The target is lactoylglutathione lyase from Desulfobulbaceae.

Target sequence: MMHPKLHHIALKVRNLERCEQFYAGVLNLPLIQRHRQEDGAIRSVWFDLEGVTLMLERCEKVTENDKTAPASQAAPGWHLLALTIAPGSRAQWREKLRRAGVRITGETAYSMYFSDPENNRLALSHYPECNPGSEERTEQPALHG

Starting minibinder sequence: MEYFEILEELAEEFGVDNLQSVFTYETFQQLQELYDEHKDSLSREALIEAFKEIFEKALKEAQ

A model of the two together, with the target as the first chain:
Amino acid sequence: MMHPKLHHIALKVRNLERCEQFYAGVLNLPLIQRHRQEDGAIRSVWFDLEGVTLMLERCEKVTENDKTAPASQAAPGWHLLALTIAPGSRAQWREKLRRAGVRITGETAYSMYFSDPENNRLALSHYPECNPGSEERTEQPALHG
Amino acid sequence: MEYFEILEELAEEFGVDNLQSVFTYETFQQLQELYDEHKDSLSREALIEAFKEIFEKALKEAQ
């Protein structure tokens, strides 16, 4: 019997326009679709993750995301979305992130960790290929940034 | 990298939780170019003062 497969991931965002700029412009994710309300305002934006959809959905009534620190260290829950990059592209992605004001908060031989404009934790990873010159060949200890 | 250390120090001083949520890409380009151009010739304090001018302008425009 086949196991379940990832179908999509949805993320509620307060500033959909800014988050679209990040996922489309900084991470270069291909746009699938936008959904609009009757007044023409964008309600959701969908990106293609090679057969899996990343859905950004506007969160219009929420003032609650101001009340917690980033959840990576404070509470159990979803911690990370990691996206694949080619090992040879790591330096190019580092520079693109730097130019967009994105701080890399942690690195391993396999991955770079950072946050989107609303503090959702992300990584760009080329696992299982190590970064050239890295000595961390056999462990994957630092999934936390 | 001292660049992000300066950004974070100033973000804390100006009370901004995440600069990505308030600065445009053009603002980040300005800060990056300023740092890259002067990191070897200006003191840390002088870089911080120049960064503050850009912070103040960008935060005013973001409101």
């Amino acid at each position: 019997m086949m196991h379940p497969k990832l179908h999509h991931i949805a993320l509620k965002v307060r500033n959909l326009e800014r988050c679209e700029q990040f996922y489309a412009g900084v991470l270069n994710l291909p746009l699938i679709q936008r959904h609009r309300q009757e007044d023409g305002a964008i309600r959701s934006v969908w990106f293609d993750l090679e057969g899996v959809t990343l859905m950004l959905e506007r969160c219009e009534k929420v003032t609650e995301n101001d009340k917690t620190a980033p959840a990576s260290q404070a509470a159990p829950g979803w911690h990370l979305l990691a996206l694949t990059i080619a090992p040879g592209s790591r330096a190019q992605w580092r520079e693109k992130l730097r130019r967009a004001g994105v701080r890399i908060t942690g690195e391993t031989a396999y991955s770079m960790y950072f946050s989107d404009p609303e503090n959702n934790r992300l990584a760009l990873s080329h696992y299982p290929e190590c970064n050239p010159g890295s000595e961390e060949r056999t462990e994957q200890p630092a999934l936390h940034g | 990298m001292e660049y992000f250390e300066i950004l974070e120090e100033l973000a804390e001083e100006f009370g901004v939780d995440n600069l990505q949520s308030v600065f445009t890409y053009e603002t980040f380009q300005q800060l990056q170019e300023l740092y890259d151009e002067h990191k070897d010739s200006l003191s840390r304090e002088a870089l911080i003062e120049a960064f503050k001018e850009i912070f103040e302008k960008a935060l005013k425009e973001a409101q």

However plausible they seem, the structures and binding effects described here are computed predictions, not measurements.

## Trial 1

The binder takes three edits: F to W at position 4, Q to E at 20 and F to H at 23. The variant is a far poorer predicted binder than the starting design, which remains the baseline. Originally, F4 in the first helix lies against target R98, G101, V102 and R103, while loop residues Q20 and F23 hydrogen-bond through their backbones to target R18. The variant cannot be placed reliably, so its contacts are unknown.

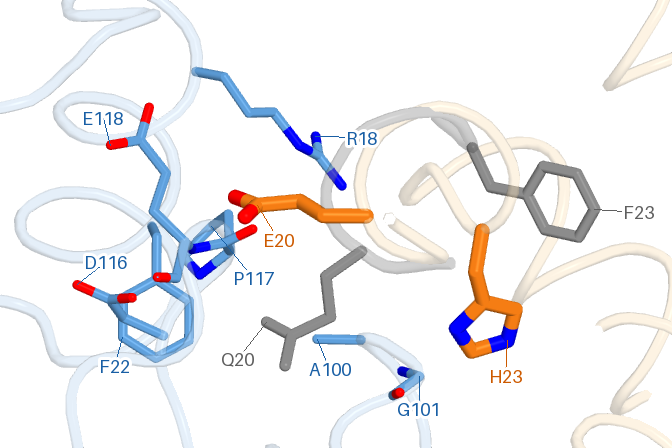
Q to E at 20 and F to H at 23, overlaid on the baseline pose near target R18 and P117, with old side chains gray, new ones orange and target residues blue. Dashes in these pictures mark polar contacts in a single prediction; the text follows the consensus of the predictions, so the two can differ.

## Trial 2

Changing Q to F at position 20, L to I at 34 and A to K at 50 gives a much poorer predicted binder, with no dependable pose. Helical positions 34 and 50 have no lasting target contact in the baseline, whereas Q20 hydrogen-bonds to the backbone of target S115. A phenyl ring cannot replace a polar side chain's hydrogen bonds, though the other edits might also disturb the binder's fold.

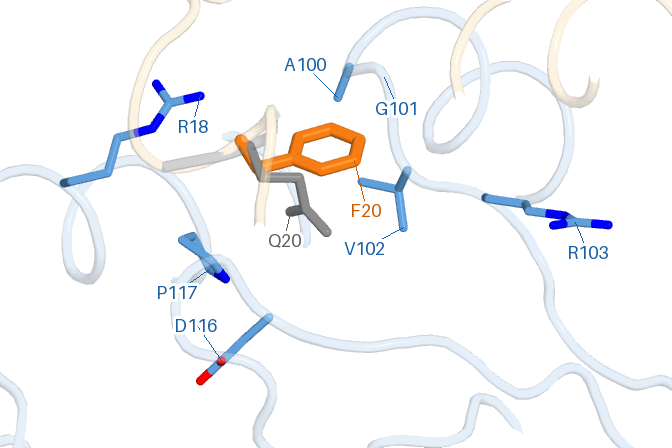
Q to F at 20, overlaid on the baseline pose near target V102 and P117.

## Trial 3

With F to W at position 4, Q to I at 20 and Q to E at 32, the design is a far poorer predicted binder. Baseline Q32, in the second helix, hydrogen-bonds to target E95, so a glutamate here may be repelled. Isoleucine also removes the polar tip at position 20. The variant's placement is too uncertain to confirm either explanation.

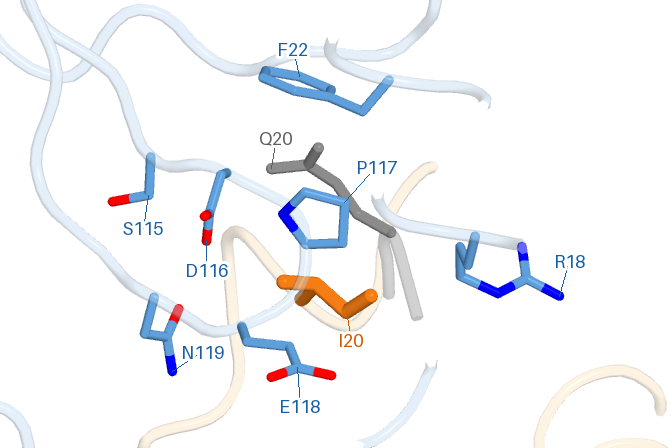
Q to I at 20, with target R18, S115 and P117.

## Trial 4

The edits are F to Y at position 23, Q to R at 32 and D to S at 36. A much poorer predicted binder results, without a settled pose. Serine cannot keep the salt bridge from binder D36 to target R98, and arginine brings positive charge to where Q32 meets target R98 and R99. Both plausibly suit this basic patch badly.

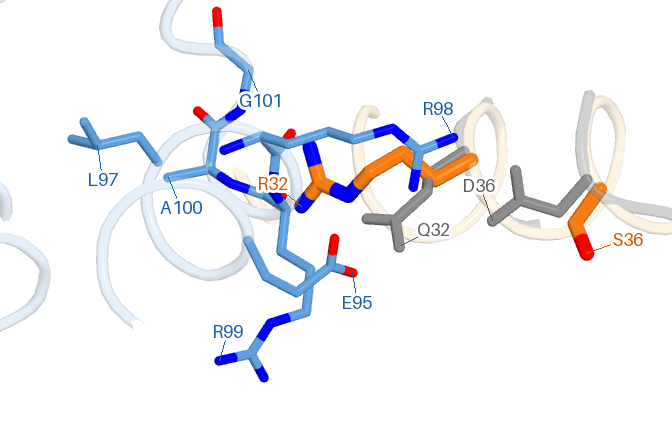
Q to R at 32 and D to S at 36, overlaid on the baseline pose near target E95, R98 and R99.

## Trial 5

Editing F to W at position 23, Y to F at 25 and Q to F at 32 yields a poorer predicted binder. In the baseline, Y25 of the second helix rests against target Q21, V26 and A100. The edits remove its hydroxyl and the amide of binder Q32, and enlarge loop residue 23, but no reliable pose shows which matters.

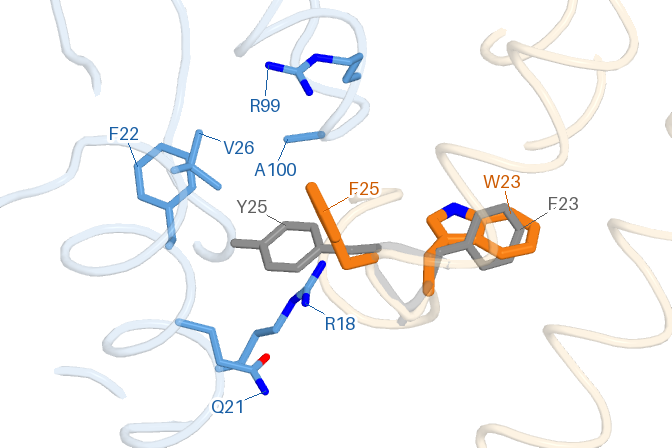
Y to F at 25 and F to W at 23, overlaid on the baseline pose near target R18, Q21 and V26.

## Trial 6

This variant carries Y to L at position 3, F to E at 4 and Y to W at 35. It is a poorer predicted binder, and its placement is uncertain. Binder Y3 and Y35 only graze target R98, so the likelier cost is exchanging the broad packing face of F4 for a carboxylate.

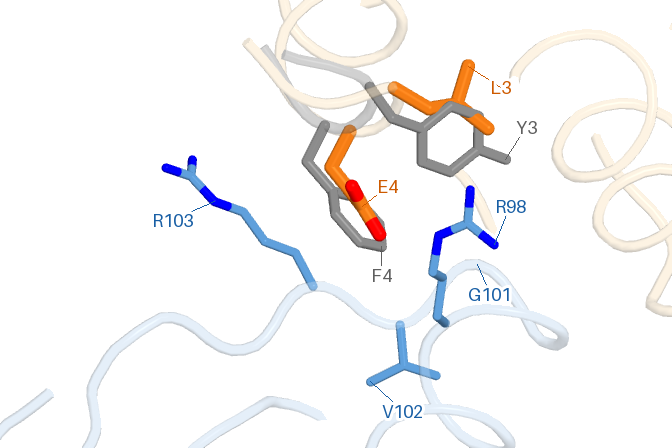
F to E at 4 and Y to L at 3, overlaid on the baseline pose near target R98 and R103.

## Trial 7

Together, F to I at position 4, Q to R at 20 and Y to V at 25 make a far poorer predicted binder. Two rings that cover target surface, one near R103 and one near V26, become smaller branched side chains that may not reach it. Without a trustworthy pose, the arginine's part cannot be judged.

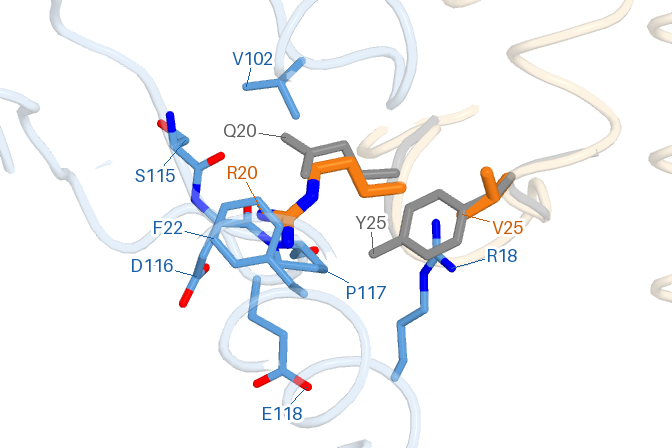
Q to R at 20 and Y to V at 25, overlaid on the baseline pose near target F22, S115 and P117.

## Trial 8

The edits are F to H at position 4, E to D at 8 and T to P at 24. This design is a better predicted binder and becomes the baseline. Binder H4 covers less surface than phenylalanine but lies against target R103 and adds a backbone hydrogen bond to it. D8, also in the first helix, keeps the salt bridge to that arginine. P24 presses against target R18, which threonine only brushes, and may stiffen the loop.

The loop's hydrogen bonds also shift. Binder S21 gains one to target N15, and Q20 one to the backbone of target A100, while Q20 loses those to target R18 and S115, and binder F23 loses its bond to R18. No single edit can take the credit.

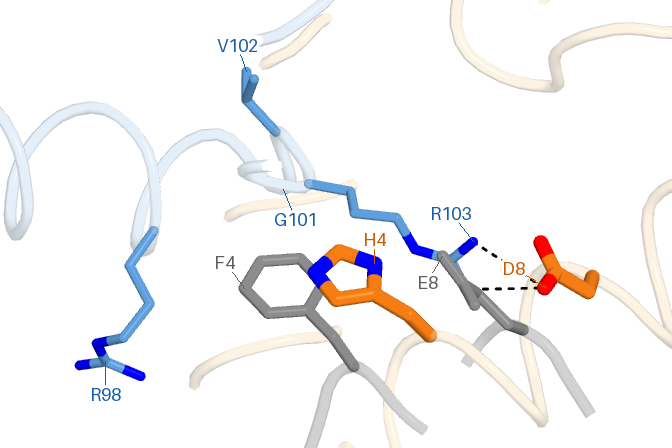
F to H at 4 and E to D at 8, with target R98, G101, V102 and R103.

## Trial 9

Changing Q to R at position 20, V to L at 22 and Q to E at 29 produces a far better predicted binder, and all three edits enter the baseline. Q20 touches target P117 and bonds to the backbone of A100 and G101. R20 instead lies along target V102 and P117, hydrogen-bonding to S115 and to the backbone of S115 and D116. A long side chain tipped with hydrogen-bond donors seems well suited here.

In the second helix, E29 turns a marginal contact with target R99 into packing and a bond between backbones. Binder L22 only skims target R18, losing valine's backbone bond. Arginine at 20 also appears in trial 7, so its surroundings appear to matter.

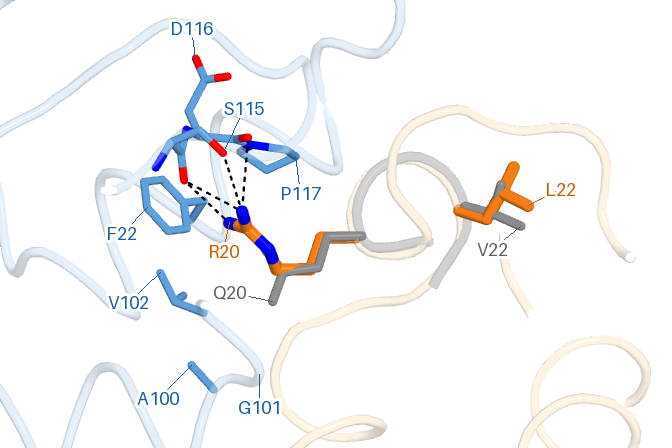
Q to R at 20 and V to L at 22, with target V102, S115, D116 and P117.

## Trial 10

With H to D at position 4, R to W at 20 and Q to E at 32, the variant is a much poorer predicted binder that finds no clear pose. Tryptophan probably cannot reproduce the bonds from R20 to target S115 and D116, and aspartate offers less surface than histidine to target R103. Adding acids near the target's arginines does not guarantee a gain.

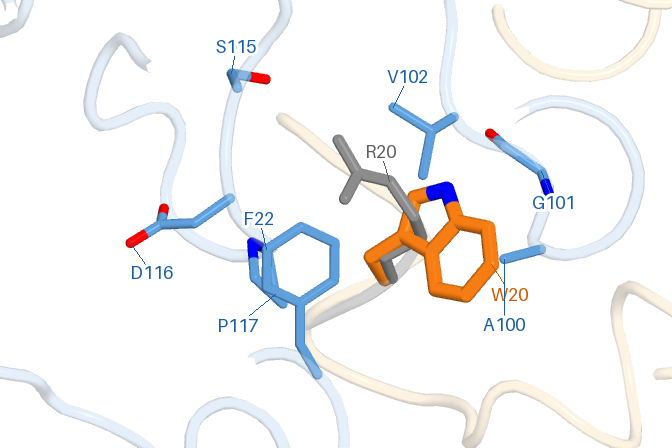
R to W at 20, overlaid on the baseline pose near target S115, D116 and P117.

## Trial 11

Next come L to D at position 22, F to I at 23 and Y to I at 25, giving a far poorer predicted binder of uncertain placement. Baseline L22 and F23 hardly reach target R18, while Y25 covers target G25 and V26. A flat ring can lie close against glycine, so its loss is one possible cause, and an altered loop shape is another.

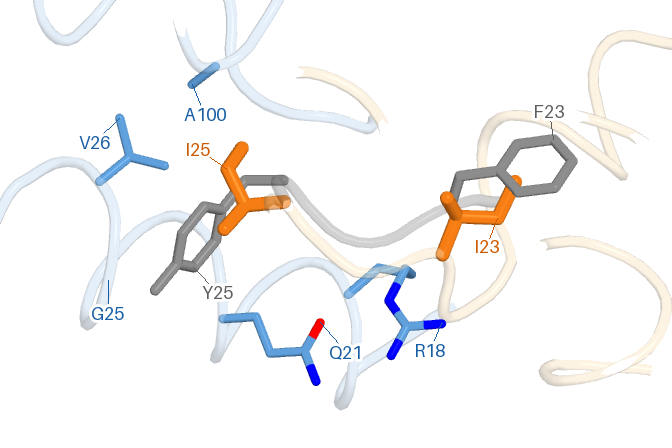
Y to I at 25 and F to I at 23, overlaid on the baseline pose near target R18, G25 and V26.

## Trial 12

Editing H to L at position 4, D to E at 17 and E to D at 49 makes a much poorer predicted binder. Binder D17 only grazes target N119, and E49 in the third helix has no steady contact. Suspicion falls on losing the ring against target R103, although no reliable pose confirms this.

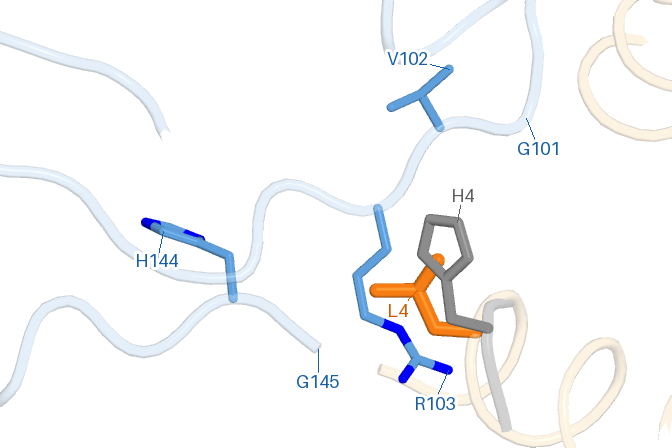
H to L at 4, overlaid on the baseline pose near target G101, V102 and R103.

## Trial 13

The variant with Y to R at position 25, Q to L at 32 and D to L at 36 is a far poorer predicted binder. Its contacts are unresolved, but leucine cannot form the salt bridge from D36 to target R98, and arginine puts a charge where tyrosine meets the target's nonpolar V26. Either could be costly.

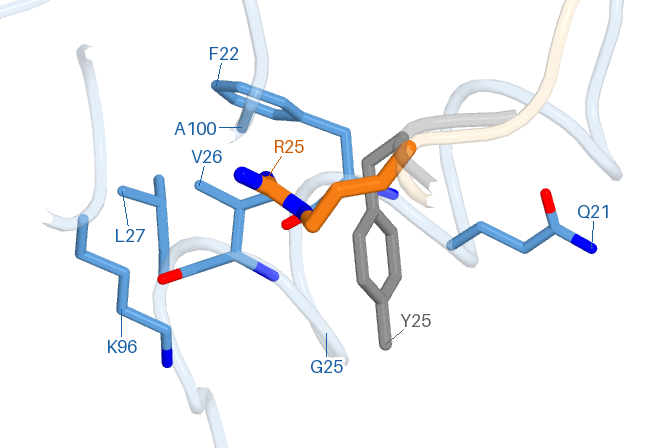
Y to R at 25, overlaid on the baseline pose near target G25, V26 and K96.

## Trial 14

Here the edits are R to Y at position 20, L to N at 22 and Q to E at 32. The result is a much poorer predicted binder with no convincing pose. As in trial 10, a ring replaces the arginine that bonds to target S115 while position 32 turns acidic, so the two effects remain entangled.

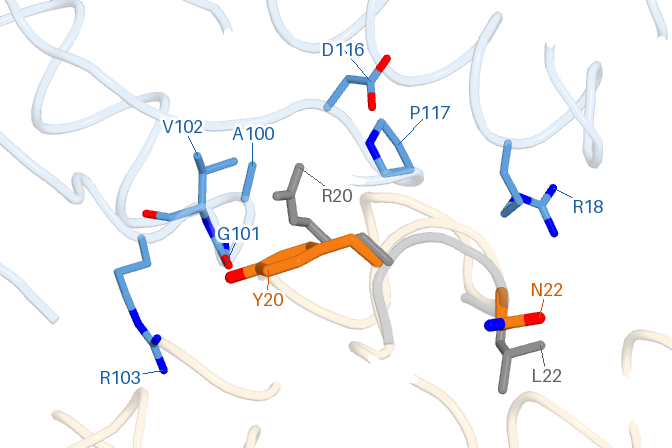
R to Y at 20 and L to N at 22, overlaid on the baseline pose near target R18, V102 and P117.

## Trial 15

Changing D to N at position 17, F to H at 23 and Y to F at 25 gives a far poorer predicted binder, again without a clear placement. Binder D17 and F23 scarcely meet the target, and phenylalanine retains the ring that covers target G25 and V26. The contacts do not explain so large a loss.

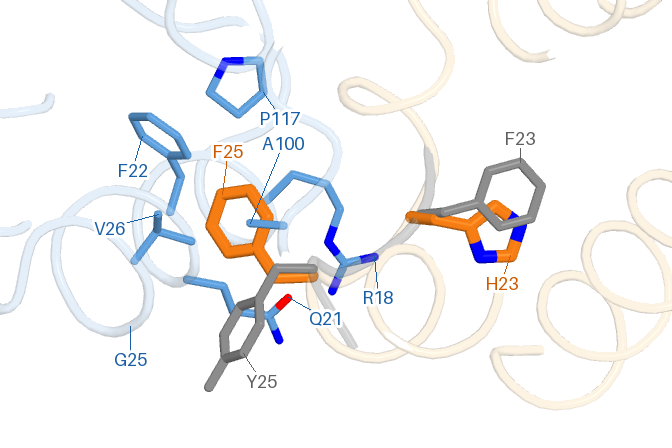
Y to F at 25 and F to H at 23, overlaid on the baseline pose near target R18, G25 and V26.

## Trial 16

With H to F at position 4, Q to A at 32 and E to D at 33, the design is a better predicted binder and becomes the baseline. F4 spreads across target R98, G101, V102 and R103 while keeping a backbone bond to R103. In the second helix, D33 forms a salt bridge with target R99, where glutamate has no steady contact, and A32 still touches R99 but leaves R98.

These gains apparently outweigh two costs: binder R20 loses its bond to the backbone of target D116, and binder D36 sits near the like charge of target E95.

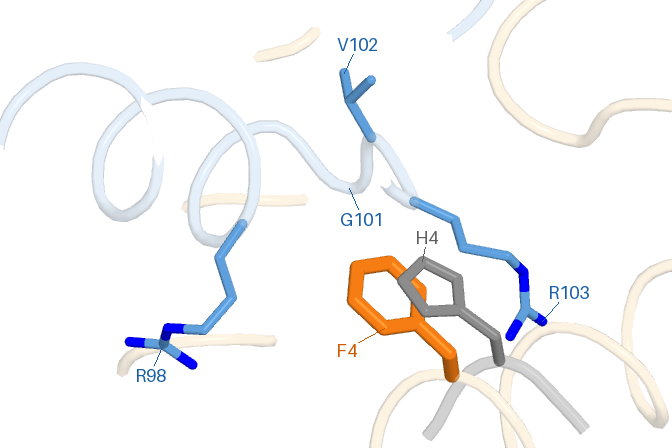
H to F at 4, with target R98, G101, V102 and R103.

## Trial 17

Editing F to H at position 4, E to A at 45 and F to L at 51 yields a poorer predicted binder. H4 reaches only target G101 and R103 and here lacks the backbone bond. This supports phenylalanine at 4, although the two third-helix edits, which make no steady target contact, could affect the fold.

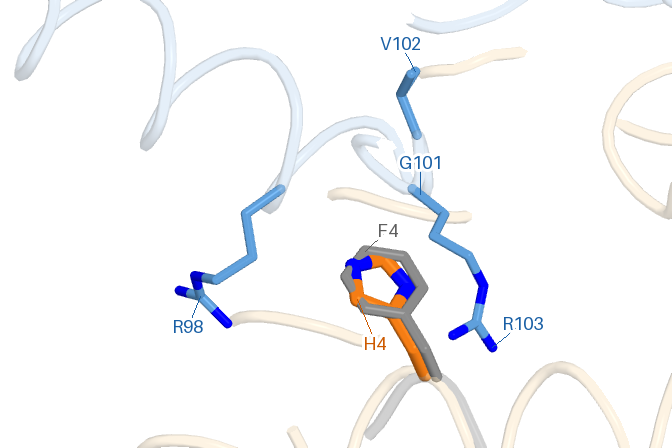
F to H at 4, with target R98, G101, V102 and R103.

## Trial 18

The edits D to E at position 8, R to Q at 20 and E to S at 29 make a poorer predicted binder. E8 keeps the salt bridge to target R103, and S29 the backbone bond to target R99. Q20, however, gives up target V102 and S115 and bonds to the backbone of A100, making it the likeliest cause. Binder F4 also loses its backbone bond, and new contacts from binder Y3 and Y25 to target R98 and A100, respectively, do not seem to compensate.

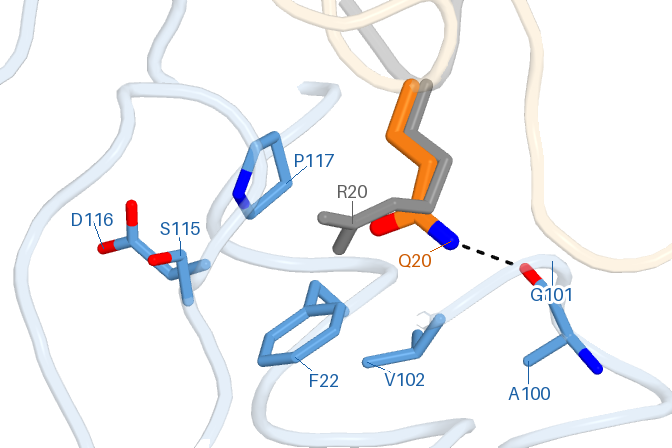
R to Q at 20, with target A100, V102, S115 and P117.

## Trial 19

This variant carries L to I at position 7, P to K at 24 and D to Q at 33, and is a poorer predicted binder. I7 loses a faint contact with target G101. K24 only brushes target R18 and Q21, perhaps repelled by the arginine, and neutral Q33 forfeits the salt bridge to target R99. Binder R20 regains its bond to the backbone of target D116, apparently too little to offset these losses.

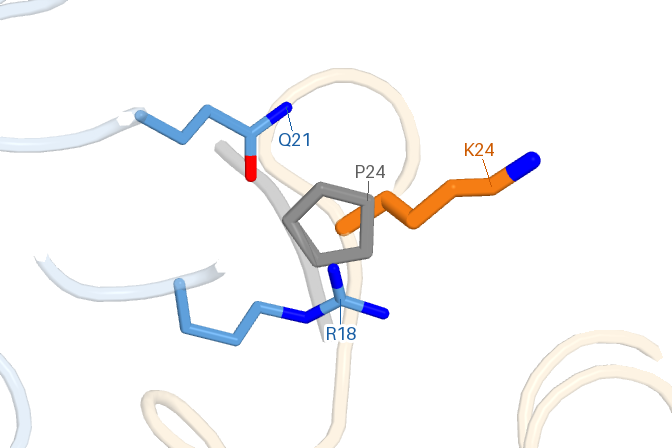
P to K at 24, with target R18 and Q21.

## What the predictions favor

The best design is the baseline from trial 16, a far better predicted binder than the start, with a confidently modelled interface. Its new residues are D8, R20, L22, P24, E29, A32 and D33.

Final sequence: MEYFEILDELAEEFGVDNLRSLFPYETFEQLADLYDEHKDSLSREALIEAFKEIFEKALKEAQ

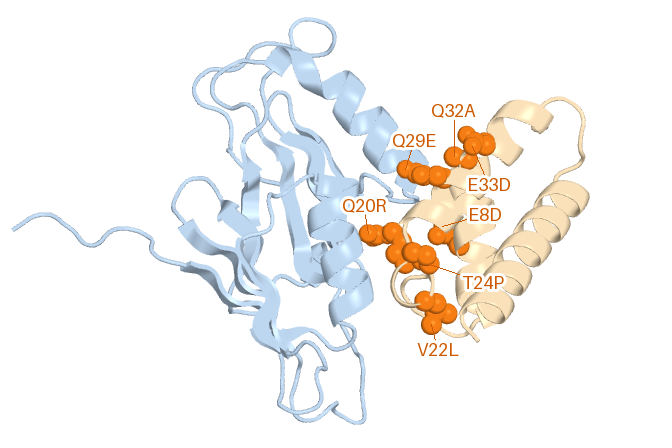
The final complex, with the target pale blue, the binder pale orange and side chains that differ from the start as orange spheres.

Because the edits come in groups, each preference is an inference. The predictions favor aromatic rings at binder positions 4, 25 and 28: phenylalanine across target R98 and G101 to R103, tyrosine over target Q21, G25 and V26, and a phenylalanine, never varied, on target A100 and G101. In the binder's loop, they favor arginine at 20 reaching target S115 and proline at 24 against target R18, while the unedited N18 bonds to target D116, P117 and N119.

Aspartates at binder positions 8, 33 and 36 pair with target R103, R99 and R98, respectively, and binder E29 and A32 add packing against R99. The predictions disfavor designs that remove the rings at 4 or 25, put an aromatic, branched or acidic residue at 20, place a charge at 32, or neutralize the acids facing the target's arginines.